The target is a polymerase beta nucleotidyltransferase domain-containing protein from Pasteurellaceae: MDNFGLSIRATETIQNILKKYPEVEQAIIYGSRAKGNYREGSDIDLTLKGNHLTRSILSKIWLDLDDSNSPYLFDLSIYHELSNQDLVEHINRVGKLFYQRIT

The starting binder is a 123-residue nanobody: EVQLVESGGGVVQPGRSLRLSCAASGFTISLYYMHWVRQAPGKGLEWIGNIILRDITNYNPSLKSLVTISRDDSTNTLYLQMNSLRAEDTAIYYCARSLHLGRRGDLSKFDSWGKGTLVTVSS

A model of the two together, with the target as the first chain:
Amino acid sequence: MDNFGLSIRATETIQNILKKYPEVEQAIIYGSRAKGNYREGSDIDLTLKGNHLTRSILSKIWLDLDDSNSPYLFDLSIYHELSNQDLVEHINRVGKLFYQRIT
Amino acid sequence: EVQLVESGGGVVQPGRSLRLSCAASGFTISLYYMHWVRQAPGKGLEWIGNIILRDITNYNPSLKSLVTISRDDSTNTLYLQMNSLRAEDTAIYYCARSLHLGRRGDLSKFDSWGKGTLVTVSS
Repeated sequence: MDNFGLSIRATETIQNILKKYPEVEQAIIYGSRAKGNYREGSDIDLTLKGNHLTRSILSKIWLDLDDSNSPYLFDLSIYHELSNQDLVEHINRVGKLFYQRIT
Repeated sequence: EVQLVESGGGVVQPGRSLRLSCAASGFTISLYYMHWVRQAPGKGLEWIGNIILRDITNYNPSLKSLVTISRDDSTNTLYLQMNSLRAEDTAIYYCARSLHLGRRGDLSKFDSWGKGTLVTVSS
């Protein structure tokens, strides 16, 4: 079971923040934490999926994560906005489901 | 349409200061991380720094003491203040927008770039 180098408490904190925003349908973790070659200081790379996501909602989520006393650095994006094909291919190849909204 | 237009470049003597502007249109600058990047003649792109949410700035360590990034949300404009300019600061200076909210300057994550403004530092 992949925990992406995160404690149970850190995972719950992040997922509880995402849960506050019904526009977030899924969050996909990618990069080194999804590949398993992360270092202690590696960013948490998350891309969010949801038809109703906006830049304003993304900003609110980032600020909540930054305010959460997390020892981790976040990189946050909206999947459908991404245009860099190498990045999109990386996400599709190595990305793993981190969070799924339950309706 | 997303546009970024840099201005304020020109010829300046060593030791002087210069402020560059980047006028943004087609999007709200405060919802994105904004970056400055430069390219000296014959060199690759060098990330200068960014401004992120809450006006937090991050800088390339080699340039940290020489530059200041700010923005004015009411005019949708990004600024780069450069002090104590040297001949090696001669470059084309670009502003760029990132779709990512993260503190690092990863050039591969920038989706929109300005055309650049030339700064020449010359005696």

The site combines a helical stretch of the target (R55, L58, S59, W62, L63, D66, D67), a strand (F74 to S77), and outlying residues such as D43, E81, L82 and N84. The nanobody's CDR1 and CDR2 meet the helix, while CDR3 reaches both helix and strand. Numbering is sequential along each chain, not by an antibody scheme, and every mutation is in the binder. All structures and outcomes here are computed rather than measured. Each variant is compared with its parent, the best design so far.

The first variant, S108T, alters a CDR3 serine whose backbone hydrogen-bonds to target N84. Its engagement with the target likely remains steady. Threonine keeps the bond, as expected for a main-chain contact, and the parent is retained.

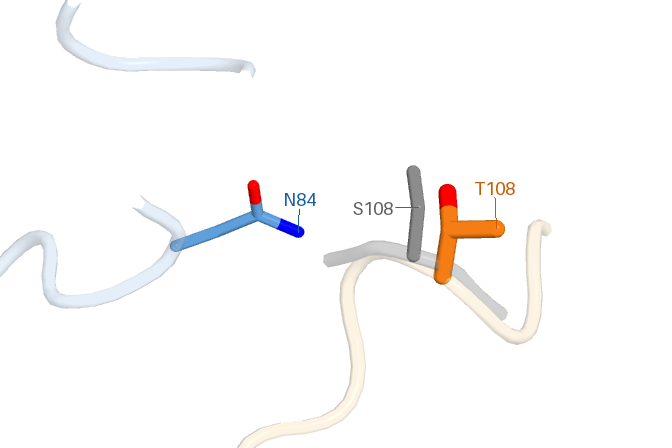
S108T beside target N84, with the old side chain gray, the new one orange and target residues blue. Only one of the repeated predictions is pictured each time, with dashes for its possible hydrogen bonds; the text goes by what most predictions agree on, which may be fewer bonds.

G102A+D111I changes two CDR3 residues: G102 grazes target F74 and D75, while D111 has no consistent contact. According to the structural model, the pair sharply decreases binding. The variant has no reliable placement, so contacts cannot show which mutation is responsible.

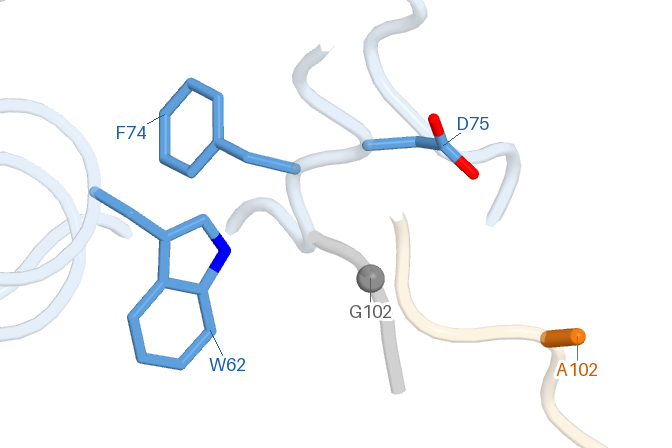
G102A overlaid on the parent's pose, near target W62, F74 and D75.

L101F replaces a CDR3 leucine that lies against target L58 and W62, with backbone hydrogen bonds to W62 and L76. Seemingly, the variant's predicted affinity is higher than the parent's. Phenylalanine loses the W62 hydrogen bond but keeps the other contacts and adds R55 and S59. Its broad ring probably fills the space beside the helix more completely. L101F is carried forward.

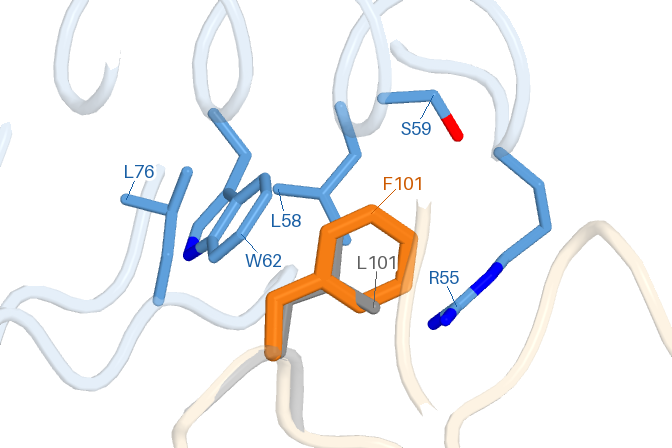
L101F among target R55, L58, S59, W62 and L76.

Y32Q+L99K alters two neighbours of target R55. In CDR1, Y32 rests against it; in CDR3, L99 bonds to it through the backbone and also touches target E81 and L82. Engagement likely fades greatly, and no dependable pose emerges. Trading two packing side chains for flexible polar ones may be the cost, though their effects cannot be separated.

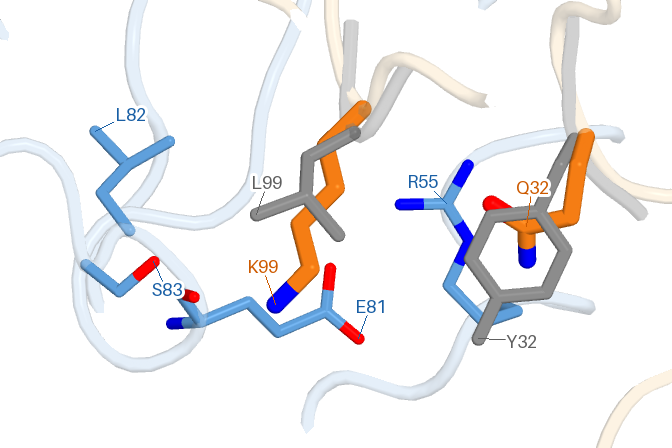
Y32Q+L99K overlaid on the parent's pose, with target R55, E81, L82 and S83.

F101N puts a small amide in place of the ring that contacts target R55, L58, S59 and W62. In the model, this greatly decreases binding. The placement is uncertain, but asparagine is presumably too small and polar to cover that patch.

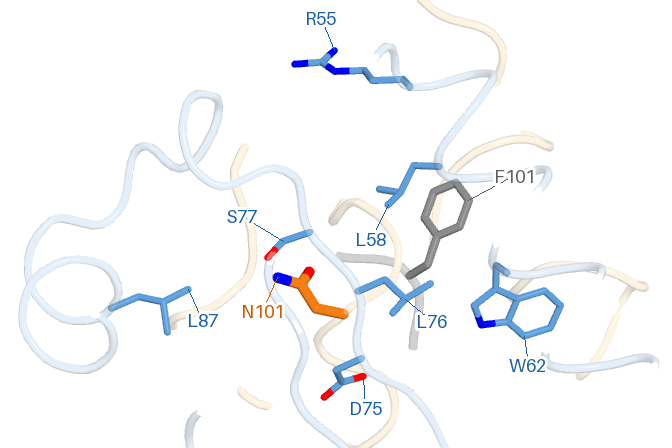
F101N with target residues including R55, L58, W62 and L76.

R54G+F101L returns that ring to leucine and removes a CDR2 arginine that touches target L63 and forms salt bridges with D66 and D67. Predicted affinity is much lower, with no trustworthy pose. Since the starting design formed a defined interface with leucine, losing the arginine probably adds to the damage.

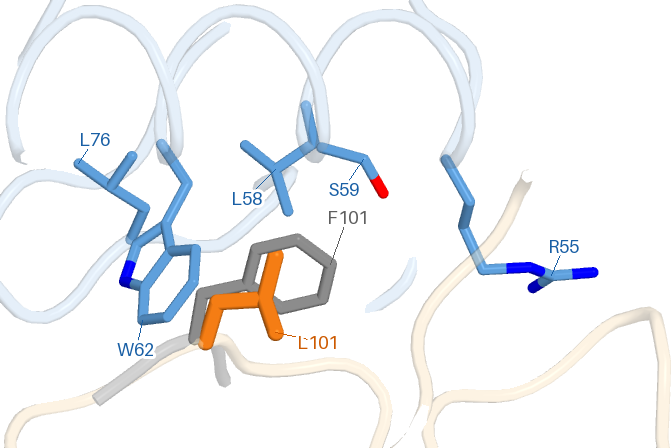
F101L with target R55, L58, S59, W62 and L76.

L53P+F101N pairs the asparagine at 101 with a proline in CDR2, where L53 lies across target S59, W62 and L63. Engagement likely fades severely, again without a credible pose. F101N alone has a similar effect, so this says little about the proline.

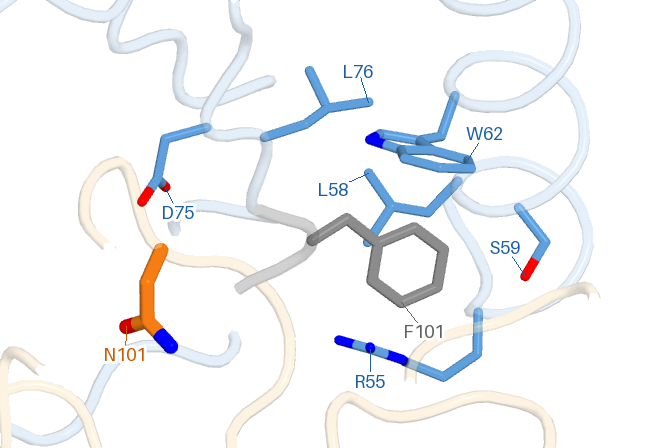
F101N overlaid on the parent's pose, near target R55, L58, W62 and L76.

L99M+G102A changes the leucine touching target E81 and L82 and the glycine that skims W62, F74 and D75. According to the model, the pair decreases binding. Methionine keeps the R55 bond and E81 contact but loses L82, while alanine settles against D75. The lost hydrophobic contact is a plausible cause, although neither mutation is tested alone.

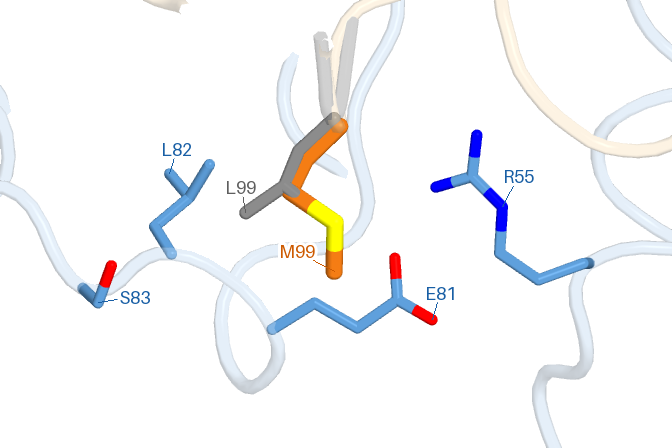
L99M beside target R55, E81, L82 and S83.

S98D+G102S changes the same glycine along with a CDR3 serine that only brushes target R55. Predicted affinity is higher than the parent's. S102 now rests on target D75 and D98 still only brushes R55, while binder R104 loses its hydrogen bond to target G41 and its packing on D43. A closer fit at the strand or attraction between D98 and R55 could explain the gain. Both mutations join the parent.

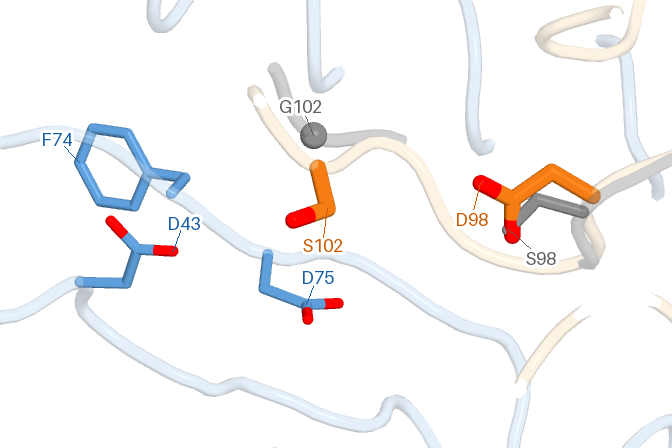
S98D+G102S with target D43, F74 and D75.

Y33F+I56R alters a CDR1 tyrosine, which in this parent hydrogen-bonds to target W62, and a CDR2 isoleucine with no lasting contact. Engagement likely intensifies. F33 packs against W62, and R56 forms a salt bridge with target D66. Binder R54 gives up its contacts with D66 and W62, while L53 gains one with target L63. Either the nonpolar ring or the redistributed charge pairs may help, and both mutations are kept.

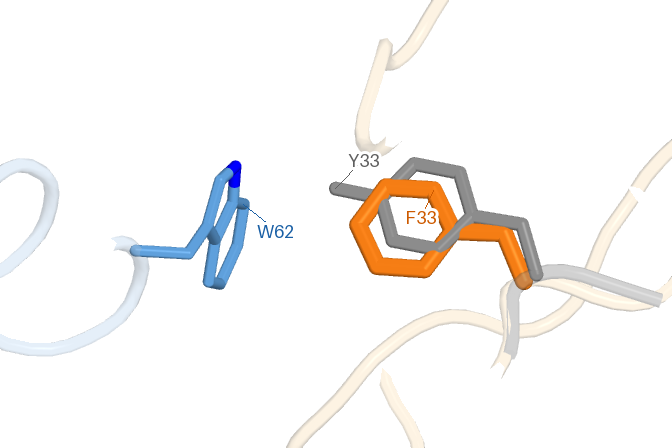
Y33F beside target W62.

F101V puts a short, branched side chain where the ring spans target R55, L58, S59 and W62. The model indicates a large decrease in binding. Valine touches L58, W62 and L76 but misses R55 and S59. Binder L53 also loses target W62, and L99 loses E81 and L82, suggesting that a smaller residue here unsettles the surrounding packing.

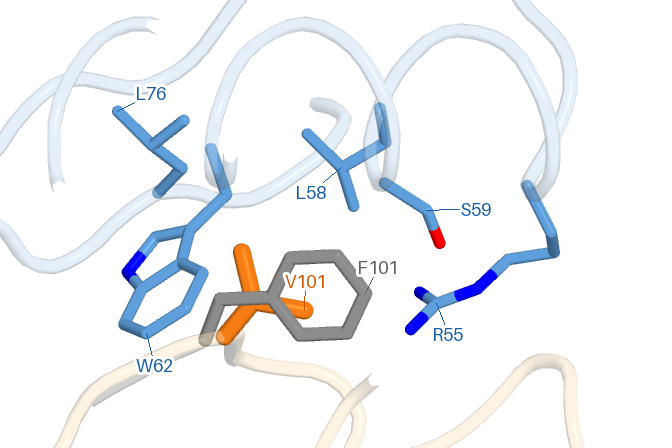
F101V among target R55, L58, S59, W62 and L76.

R56K exchanges the arginine paired with target D66 for lysine. Predicted affinity is about the same. The salt bridge survives, so positive charge seems to matter more than which residue supplies it. The parent keeps arginine.

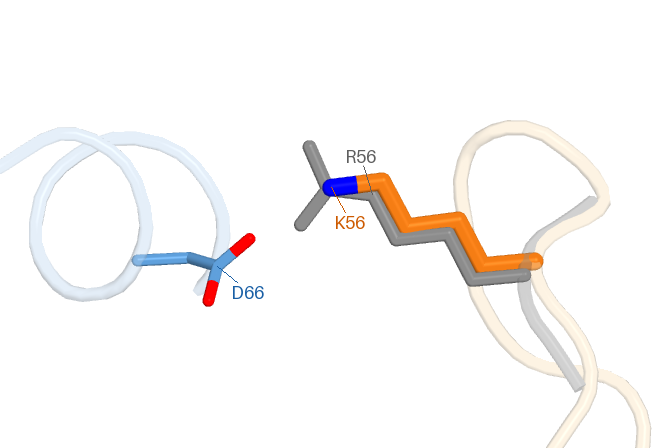
R56K beside target D66.

L31P+F101P replaces both the ring at 101 and a CDR1 leucine that contacts target R55 through packing and a backbone hydrogen bond. Engagement likely fades steeply. P31 still touches R55, adds S56 and bonds to S59 instead. Like valine, P101 keeps the backbone bond to target L76 but misses R55 and S59. That shortfall may contribute, as may the rigidity of either proline.

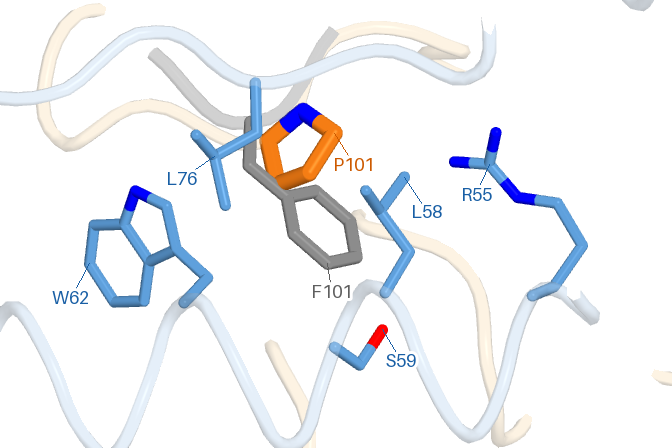
F101P among target R55, L58, S59, W62 and L76.

R104T removes a CDR3 arginine that lies against target D43 and forms a salt bridge with it. According to the model, binding is essentially unaffected. Threonine makes no persistent contact, while binder F101 gains packing on target L76. The bridge may be worth little, as is common for charge pairs exposed to water. The parent stays unchanged.

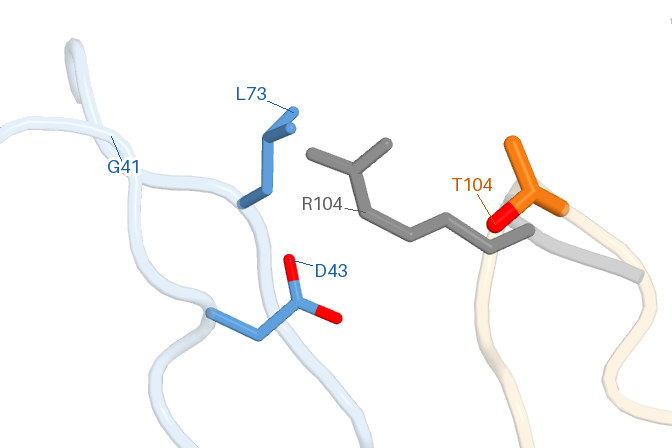
R104T with target G41, D43 and L73.

Y32F takes the hydroxyl off the CDR1 ring resting on target R55. Predicted affinity roughly matches the parent's. Phenylalanine preserves the contact, suggesting that the hydroxyl is dispensable, but the mutation is not adopted.

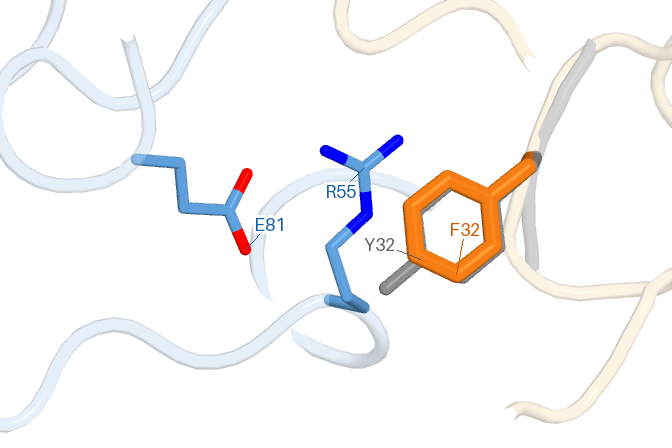
Y32F with target R55 and E81.

L53A shortens the CDR2 leucine spanning target S59, W62 and L63. Engagement likely fades. Alanine reaches only L63, and a new salt bridge from binder R56 to target D67 apparently cannot make up for the lost packing.

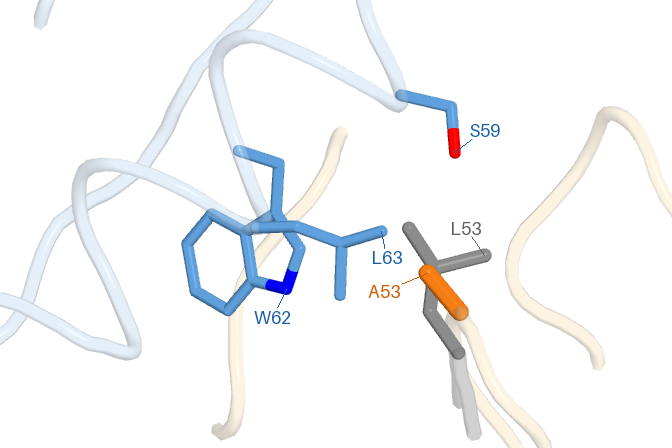
L53A beside target S59, W62 and L63.

The best design overall carries Y33F+I56R+S98D+L101F+G102S and is predicted to bind far better than the starting nanobody: EVQLVESGGGVVQPGRSLRLSCAASGFTISLYFMHWVRQAPGKGLEWIGNIILRDRTNYNPSLKSLVTISRDDSTNTLYLQMNSLRAEDTAIYYCARDLHFSRRGDLSKFDSWGKGTLVTVSS

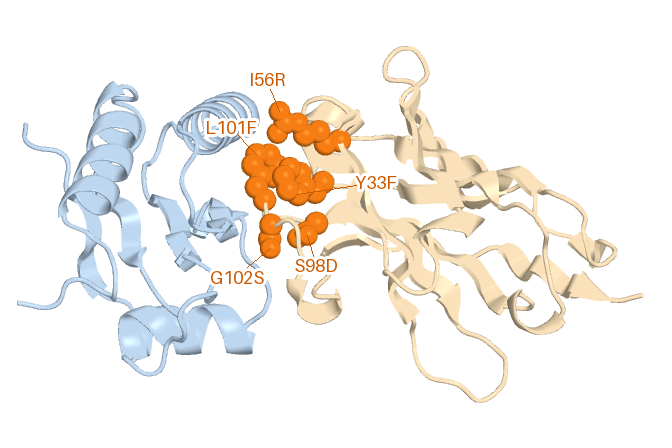
The final complex, with the target pale blue, the binder pale orange and the mutated side chains as orange spheres.

Against this target, the predictions favor generous hydrophobic coverage of the helix around W62. The clearest preference is for phenylalanine at binder position 101, where it reaches target R55, L58, S59 and W62 while its backbone pairs with L76. Leucine is preferred to alanine at 53. The favored design also has aromatic rings at 32 and 33, leucine at 99 against target L82, aspartate at 98 together with serine at 102, and positive side chains at 54 and 56 facing target D67 and D66, though the evidence for these comes mostly from paired mutations. Binder H100 and K109 both engage target D75 but remain untested.

The predictions tolerate phenylalanine at 32, lysine at 56 and threonine at 104 or 108. They disfavor small or polar residues at 101, a shortened side chain at 53, and combinations that strip away R54 or disturb the packing of L99.